# Reading a nanobody interface with a UPF0033 domain-containing protein

Target, a UPF0033 domain-containing protein from Gammaproteobacteria: MSEIPSKIELDARGLSCPMPLLKLKQQLNCMQIGQWIEVKTTDPGSLRDFAAFTAMVGHIIHEQSEQDNEYLFIIEKRV

Starting nanobody: EVQLVESGGRLVRTGGSLRLSCAASGFTDDNYADGWFRQAPGKEREVVAAIHHSRGSTWHADFVKGRFTISRDNAKNTVYLQMNSLKPEDTAVYYCAAEALYHEKVSEDADYWGQGTQVTVSS

Co-folded model of the target and the binder:
Amino acid sequence: MSEIPSKIELDARGLSCPMPLLKLKQQLNCMQIGQWIEVKTTDPGSLRDFAAFTAMVGHIIHEQSEQDNEYLFIIEKRV
Amino acid sequence: EVQLVESGGRLVRTGGSLRLSCAASGFTDDNYADGWFRQAPGKEREVVAAIHHSRGSTWHADFVKGRFTISRDNAKNTVYLQMNSLKPEDTAVYYCAAEALYHEKVSEDADYWGQGTQVTVSS
């Protein structure tokens, strides 16, 4: 599944923008560089927020998928 | 630097209404979110509502859903909290807060906070 030493999960389903991004930032603040986080959301605003945030800050989105109106992201903390 | 000033807190009776305002200055772009938080005596601070500056999308905590509404006047850089059907449990100091969205978060707190405004709901 994951090749990273540790994996963290964040369930942000049912939350509307801006809350999924704010919770992701809060969780990343508690993580170490190189750790991966799996995030689930339902608000399509998360697609733009997560892309904008990771690009501006320098994290990596390794995976992004959609199933049954849920969005899944796998993000690596790089900074 | 972003500065936030709350106003509108006062004593009201159960069932009453209030509108809180938070005037802001110093935003450099539209990539912020505003939030209202509250802290009752002996309790931890809790998020009440949030709004995205540029998209205007909102979120409200379940314990206020249907009673409180966050809104923003972008031309005035002012965020509001309309509070209806007030209950004694809503008694708290209410804080306006702002966070730069596309920044790494360095603490658990929002990036900028106002001084707080007291709301007291009597029976």

The site is mostly helical. The target offers nonpolar side chains at Leu15, Pro18, Met19, Leu21, Leu22, Phe53 and Met56, with charges nearby at Lys25, Arg48 and Asp49. The nanobody meets them with its binding loops, CDR1, CDR2 and CDR3. Numbering is sequential along each chain.

All structures and outcomes here are computed predictions, and none comes from an assay. Each mutant is compared with the parent sequence, meaning the best design so far.

## Mutant 1: Ser57Glu and Trp59Leu

True or false: the mutant with Ser57Glu and Trp59Leu outperforms the parent sequence in binding.

Prediction: False, it underperforms. In the parent's CDR2, Ser57 hydrogen-bonds to the backbone of target Cys17, while Trp59 lies against target Leu15 and Met19. The mutant has no reliable modelled pose. Leucine may cover that nonpolar patch less fully, but either swap could be responsible.

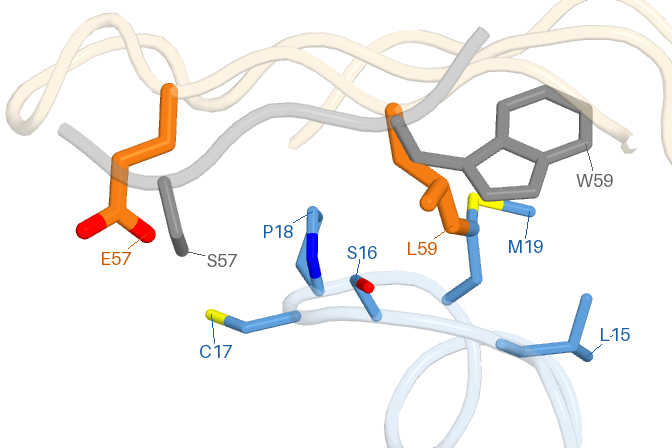
Ser57Glu and Trp59Leu beside target Leu15, Cys17 and Met19, with old side chains gray, new ones orange and target residues blue. Here and below, any dashes link polar atoms that lie close in one sampled model; the description keeps to bonds found in a majority of the models.

## Mutant 2: Tyr102Arg and Lys105Leu

Do Tyr102Arg and Lys105Leu make the binder stickier?

Prediction: No, less sticky. In CDR3, Tyr102 nestles among target Leu21, Ala52, Phe53 and Met56 and hydrogen-bonds to Asp49. Binder Lys105 rests on target Lys25 and Gln26. The mutant cannot be placed with confidence. Arginine plausibly suits the tyrosine's greasy surroundings poorly, though its effect is not isolated.

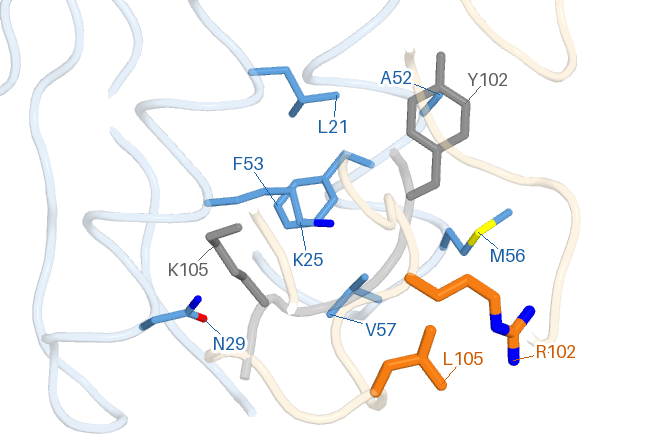
Tyr102Arg and Lys105Leu with target Leu21, Lys25, Phe53 and Met56.

## Mutant 3: Ala33Ser and Arg55Lys

Which binds more tightly, the mutant with Ala33Ser and Arg55Lys or the parent sequence?

Prediction: The parent does. Its CDR1 Ala33 touches target Pro18, and its CDR2 Arg55 forms a salt bridge with target Asp49. The new arrangement is uncertain. Serine adds polarity at a nonpolar contact, while lysine keeps the charge but changes reach and hydrogen-bond geometry, so either could cost something.

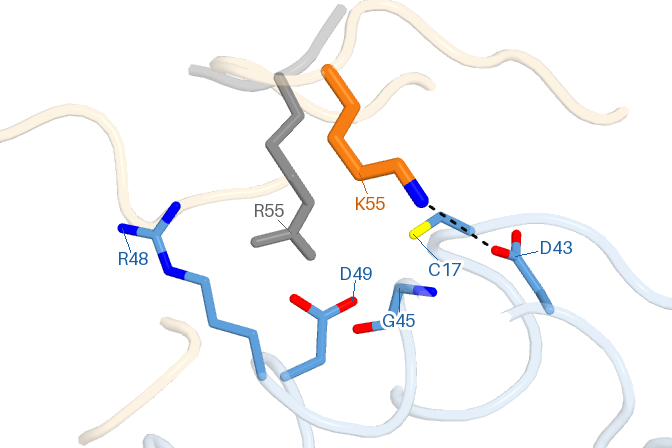
Arg55Lys near target Gly45, Arg48 and Asp49.

## Mutant 4: His103Glu

Does the nanobody bind better with His103Glu?

Prediction: No, worse. His103 in CDR3 hydrogen-bonds to target Lys25 through its own backbone. Glutamate could in principle do the same, and without a trustworthy pose for the mutant, the loss goes unexplained.

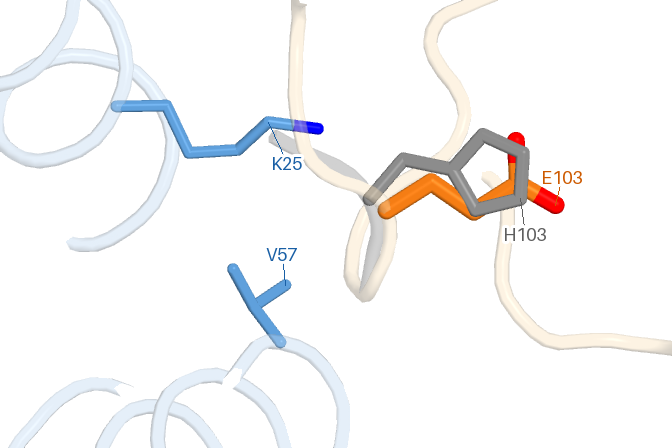
His103Glu with target Lys25 and Val57.

## Mutant 5: Thr58Ser

Is Thr58Ser positive, negative or null for affinity?

Prediction: Positive, most likely. This CDR2 position keeps its backbone hydrogen bond to target Ser16. Nearby, binder His52 trades packing on target Cys17 for a hydrogen bond to Asp49, while binder Glu104 loses its salt bridge to target Lys77. Removing a methyl group may let the loop settle differently. Ser58 enters the parent sequence.

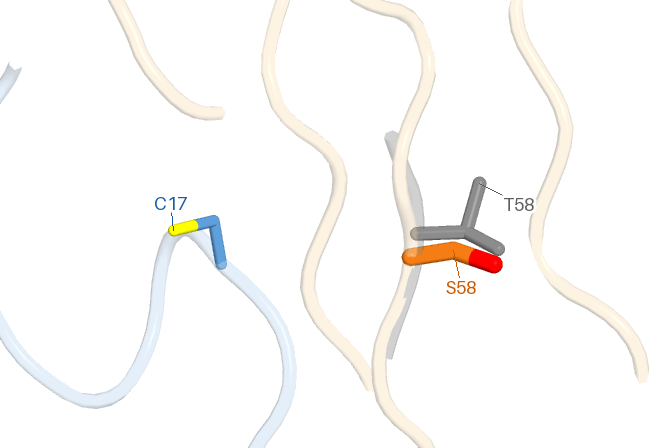
Thr58Ser beside target Cys17.

## Mutant 6: Ser58Leu

True or false: the Ser58Leu mutant outperforms the parent sequence.

Prediction: False, it underperforms by a wide margin. Serine's backbone bonds to target Ser16, whereas leucine yields no dependable pose. Its branched, nonpolar side chain may disturb this stretch of CDR2.

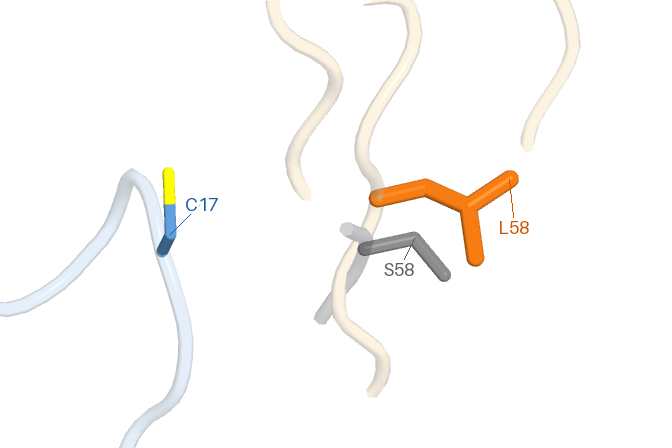
Ser58Leu beside target Cys17.

## Mutant 7: Ser58Arg and Glu104Ala

Do Ser58Arg and Glu104Ala make the binder stickier?

Prediction: No, about equally sticky. Arg58 retains the backbone bond to target Ser16, and binder Ser57 gains packing on target Cys17. In CDR3, Glu104 leans on target Val79, whereas Ala104 only grazes target Phe53 and Val57. The swaps could offset each other, but size alone seems not to govern position 58. The parent stays.

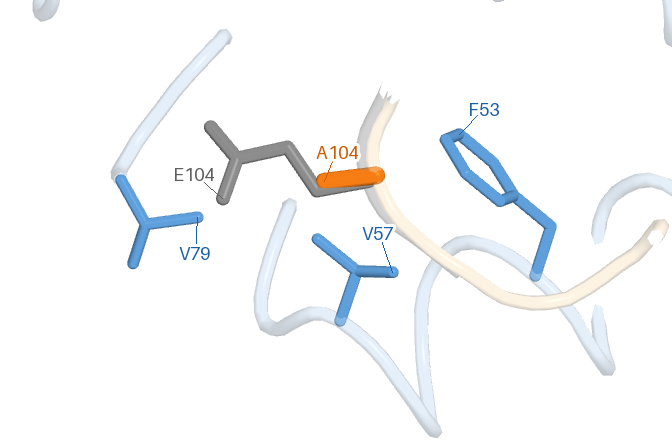
Glu104Ala with target Phe53, Val57 and Val79.

## Mutant 8: Trp59Leu and Leu101Gln

Which binds more tightly, the mutant with Trp59Leu and Leu101Gln or the parent sequence?

Prediction: The parent, by far. Its Trp59 covers target Leu15 and Met19, and its CDR3 Leu101 meets target Leu21 while bonding through the backbone to Lys25. No convincing complex emerges for the mutant. Shrinking one hydrophobic side chain and making another polar probably weakens both patches.

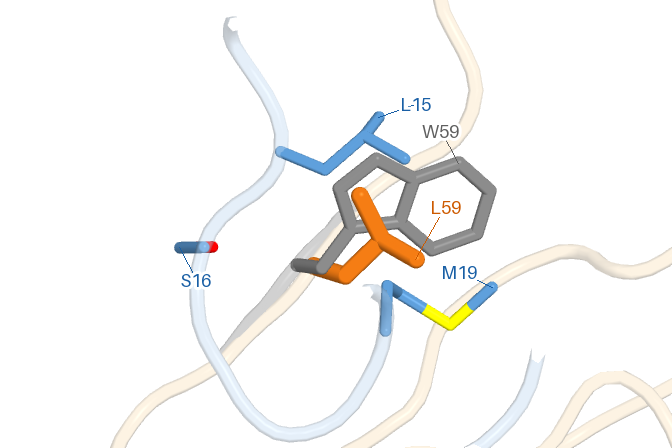
Trp59Leu laid onto the parent's pose, with target Leu15, Ser16 and Met19.

## Mutant 9: Lys105Val and Val106Ile

Does the nanobody bind better with Lys105Val and Val106Ile?

Prediction: No, worse. In CDR3, Lys105 spans target Lys25 and Gln26, but valine reaches only Lys25. Val106 brushes target Asn29, while isoleucine finds no lasting partner. Binder His52 also slips from target Asp49 back to Cys17, and binder Glu104 leaves target Val79, so the cost may be spread across the interface.

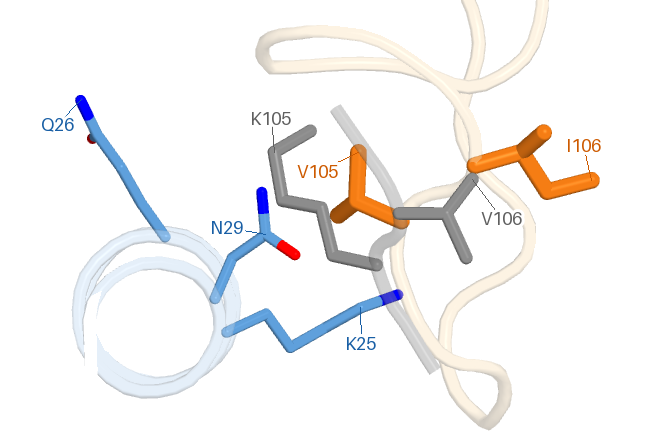
Lys105Val and Val106Ile with target Lys25, Gln26 and Asn29.

## Mutant 10: His103Glu and Ala110Phe

Does the mutant with His103Glu and Ala110Phe bind less well than the parent sequence?

Prediction: No, it binds better. Ala110 in CDR3 makes no steady contact, but phenylalanine reaches target Leu22. Glu103 keeps the backbone bond to target Lys25, and binder Glu104 exchanges target Val79 for a hydrogen bond to target His59 and a salt bridge with Lys77.

Because His103Glu alone fares worse in an earlier parent, the new hydrophobic contact is the likelier source of the gain, although Ala110Phe is not tested alone. Both swaps carry forward.

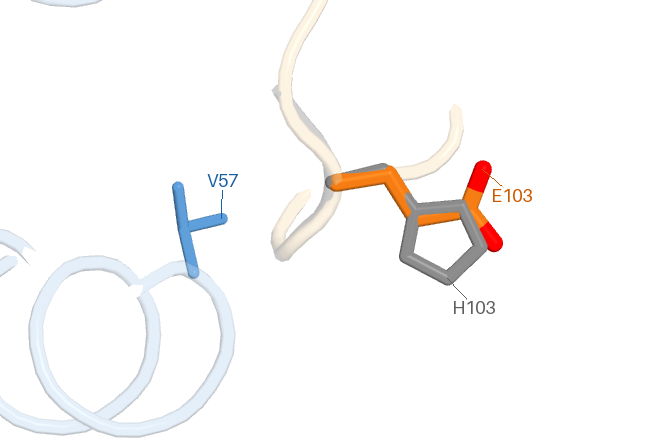
His103Glu near target Val57.

## Mutant 11: His53Val and Ser58Thr

Are His53Val and Ser58Thr together positive, negative or null for affinity?

Prediction: Null, most likely. Neither histidine nor valine at CDR2 position 53 holds onto the target, and Thr58 preserves the backbone bond to target Ser16. Binder Ala33, Glu104 and Glu108 gain contacts with target Leu22, Val79 and Gln26 respectively, while the bond to target His59 disappears. Extra contacts need not mean a better design, and the parent stays.

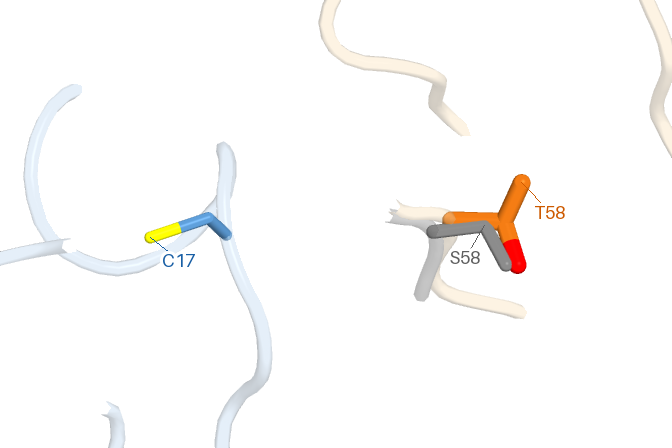
Ser58Thr beside target Cys17.

## Mutant 12: Asp34Ile and Ser58Thr

True or false: the mutant with Asp34Ile and Ser58Thr outperforms the parent sequence.

Prediction: False, the two tie. CDR1 position 34 has no stable target contact before or after, and Thr58 again keeps the bond to target Ser16. Binder Ala33 picks up target Leu22, while binder Glu104 gains target Val79 and loses Lys77. Neither swap is kept.

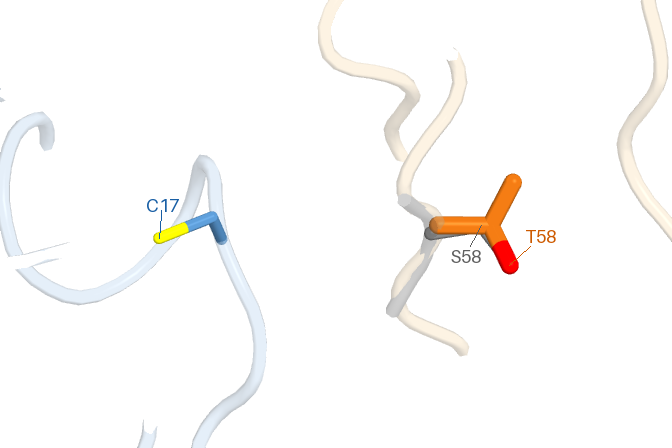
Ser58Thr with target Cys17.

## Mutant 13: Asp34Ile and His53Val

Do Asp34Ile and His53Val make the binder stickier?

Prediction: Yes, stickier. Neither position steadily engages the target in either form, so contacts do not explain the gain. The nonpolar replacements may help support the nanobody's own loops. Each only ties when paired with Ser58Thr, so either both are needed or threonine cancels their benefit. Both join the parent sequence.

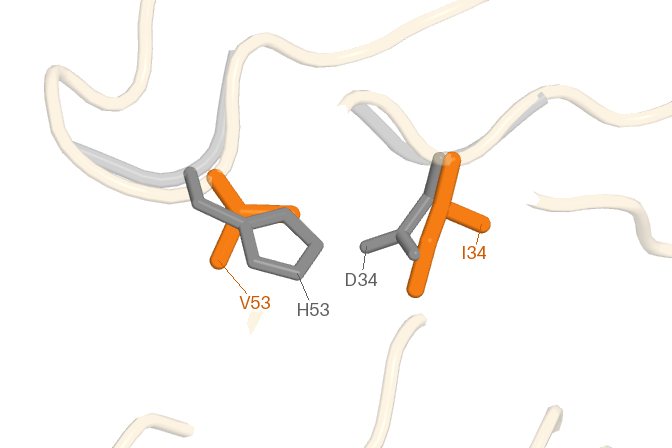
Asp34Ile and His53Val, with no target residue close enough to draw.

## Mutant 14: Trp59Leu

Which binds more tightly, the Trp59Leu mutant or the parent sequence?

Prediction: The parent, by a large margin. Here the swap stands alone, so the loss belongs to it. Tryptophan spreads over target Leu15 and Met19, while the leucine mutant has no credible pose. Hydrophobicity alone appears insufficient, and the broad, flat ring probably matters.

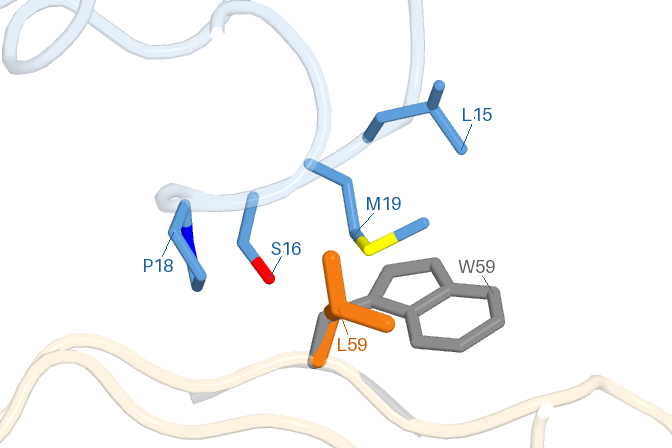
Trp59Leu laid onto the parent's pose, with target Leu15, Pro18 and Met19.

## Mutant 15: Phe110Arg

Does the nanobody bind better with Phe110Arg?

Prediction: No, far worse. Phe110 sits against target Leu22, and with arginine the binder cannot be positioned reliably. A charged group is presumably a poor partner for leucine, which supports a role for the ring in mutant 10.

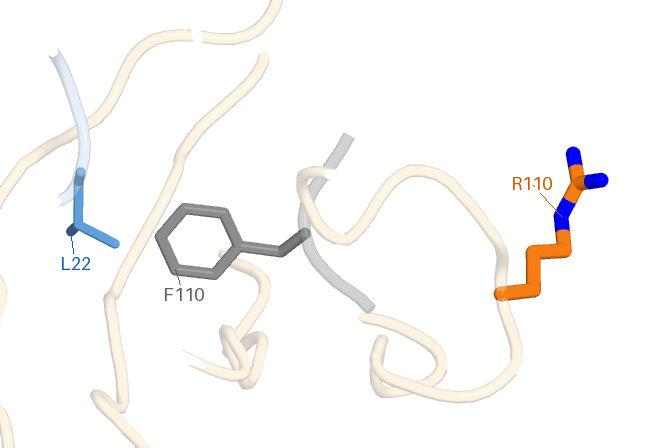
Phe110Arg laid onto the parent's pose, beside target Leu22.

## Mutant 16: Lys105Ser

Does the Lys105Ser mutant bind less well than the parent sequence?

Prediction: No, just as well. Lys105 now lies along target Lys25, Gln26 and Asn29, whereas serine makes a backbone hydrogen bond to Asn29. Binder Ala33 and Leu101 gain packing on target Leu22, and binder Glu99 on target Lys25, perhaps compensating. A long, charged side chain looks optional here, though the parent keeps lysine.

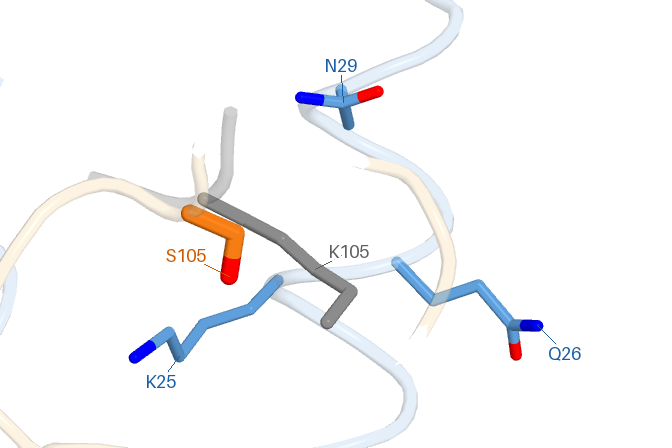
Lys105Ser with target Lys25, Gln26 and Asn29.

## Mutant 17: Ile51Ala and Glu103Tyr

Are Ile51Ala and Glu103Tyr together positive, negative or null for affinity?

Prediction: Negative, most likely. CDR2 position 51 still skims target Pro18, and Tyr103 keeps the backbone bond to target Lys25. However, binder His52 leaves target Pro18 and Asp49 for Cys17, and binder Ser58 loses its bond to target Ser16. New packing by binder Ala33 and Leu101 on target Leu22 apparently does not compensate. Trimming Ile51 may loosen CDR2, but the swaps' effects cannot be separated. The parent stays.

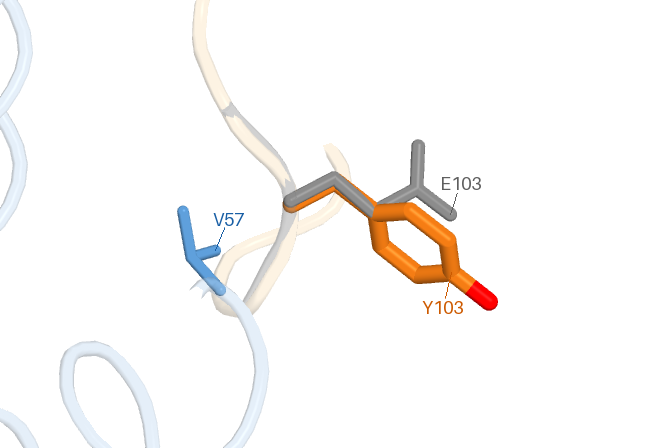
Glu103Tyr near target Val57.

## What this target wants from a binder

The best design is mutant 13, which carries Asp34Ile, His53Val, Thr58Ser, His103Glu and Ala110Phe. It is predicted to bind far better than the start, with a confidently modelled interface.

Final sequence: EVQLVESGGRLVRTGGSLRLSCAASGFTDDNYAIGWFRQAPGKEREVVAAIHVSRGSSWHADFVKGRFTISRDNAKNTVYLQMNSLKPEDTAVYYCAAEALYEEKVSEDFDYWGQGTQVTVSS

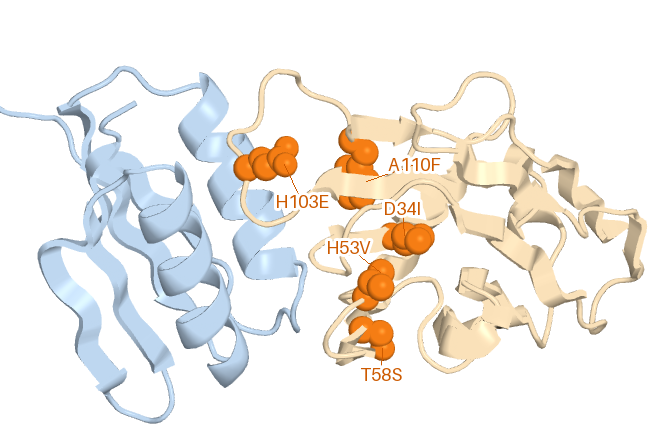
The final complex, with the target pale blue, the binder pale orange and side chains that differ from the start as orange spheres.

The predictions most clearly favor aromatic side chains on the target's nonpolar patches: binder Trp59 over Leu15 and Met19, and binder Phe110 against Leu22. Paired swaps suggest, less directly, keeping nonpolar Leu101 and aromatic Tyr102 around target Leu21, small Ala33 at target Pro18, and positively charged Arg55 by target Asp49.

Polar contacts frame this packing in the model. Binder Ser57 and Ser58 bond to target Cys17 and Ser16, and binder His52 to target Asp49, while binder Glu99 and the CDR3 backbone hold target Lys25. Serine is the favored choice at binder position 58, and Ile34 with Val53 helps without steadily touching the target. Binder positions 104 and 105 appear more tolerant.

The predictions argue most strongly against leucine at binder position 58 or 59 and arginine at 110. They also caution against copying His103Glu on its own, since a swap carried along in a better design is not necessarily a benefit.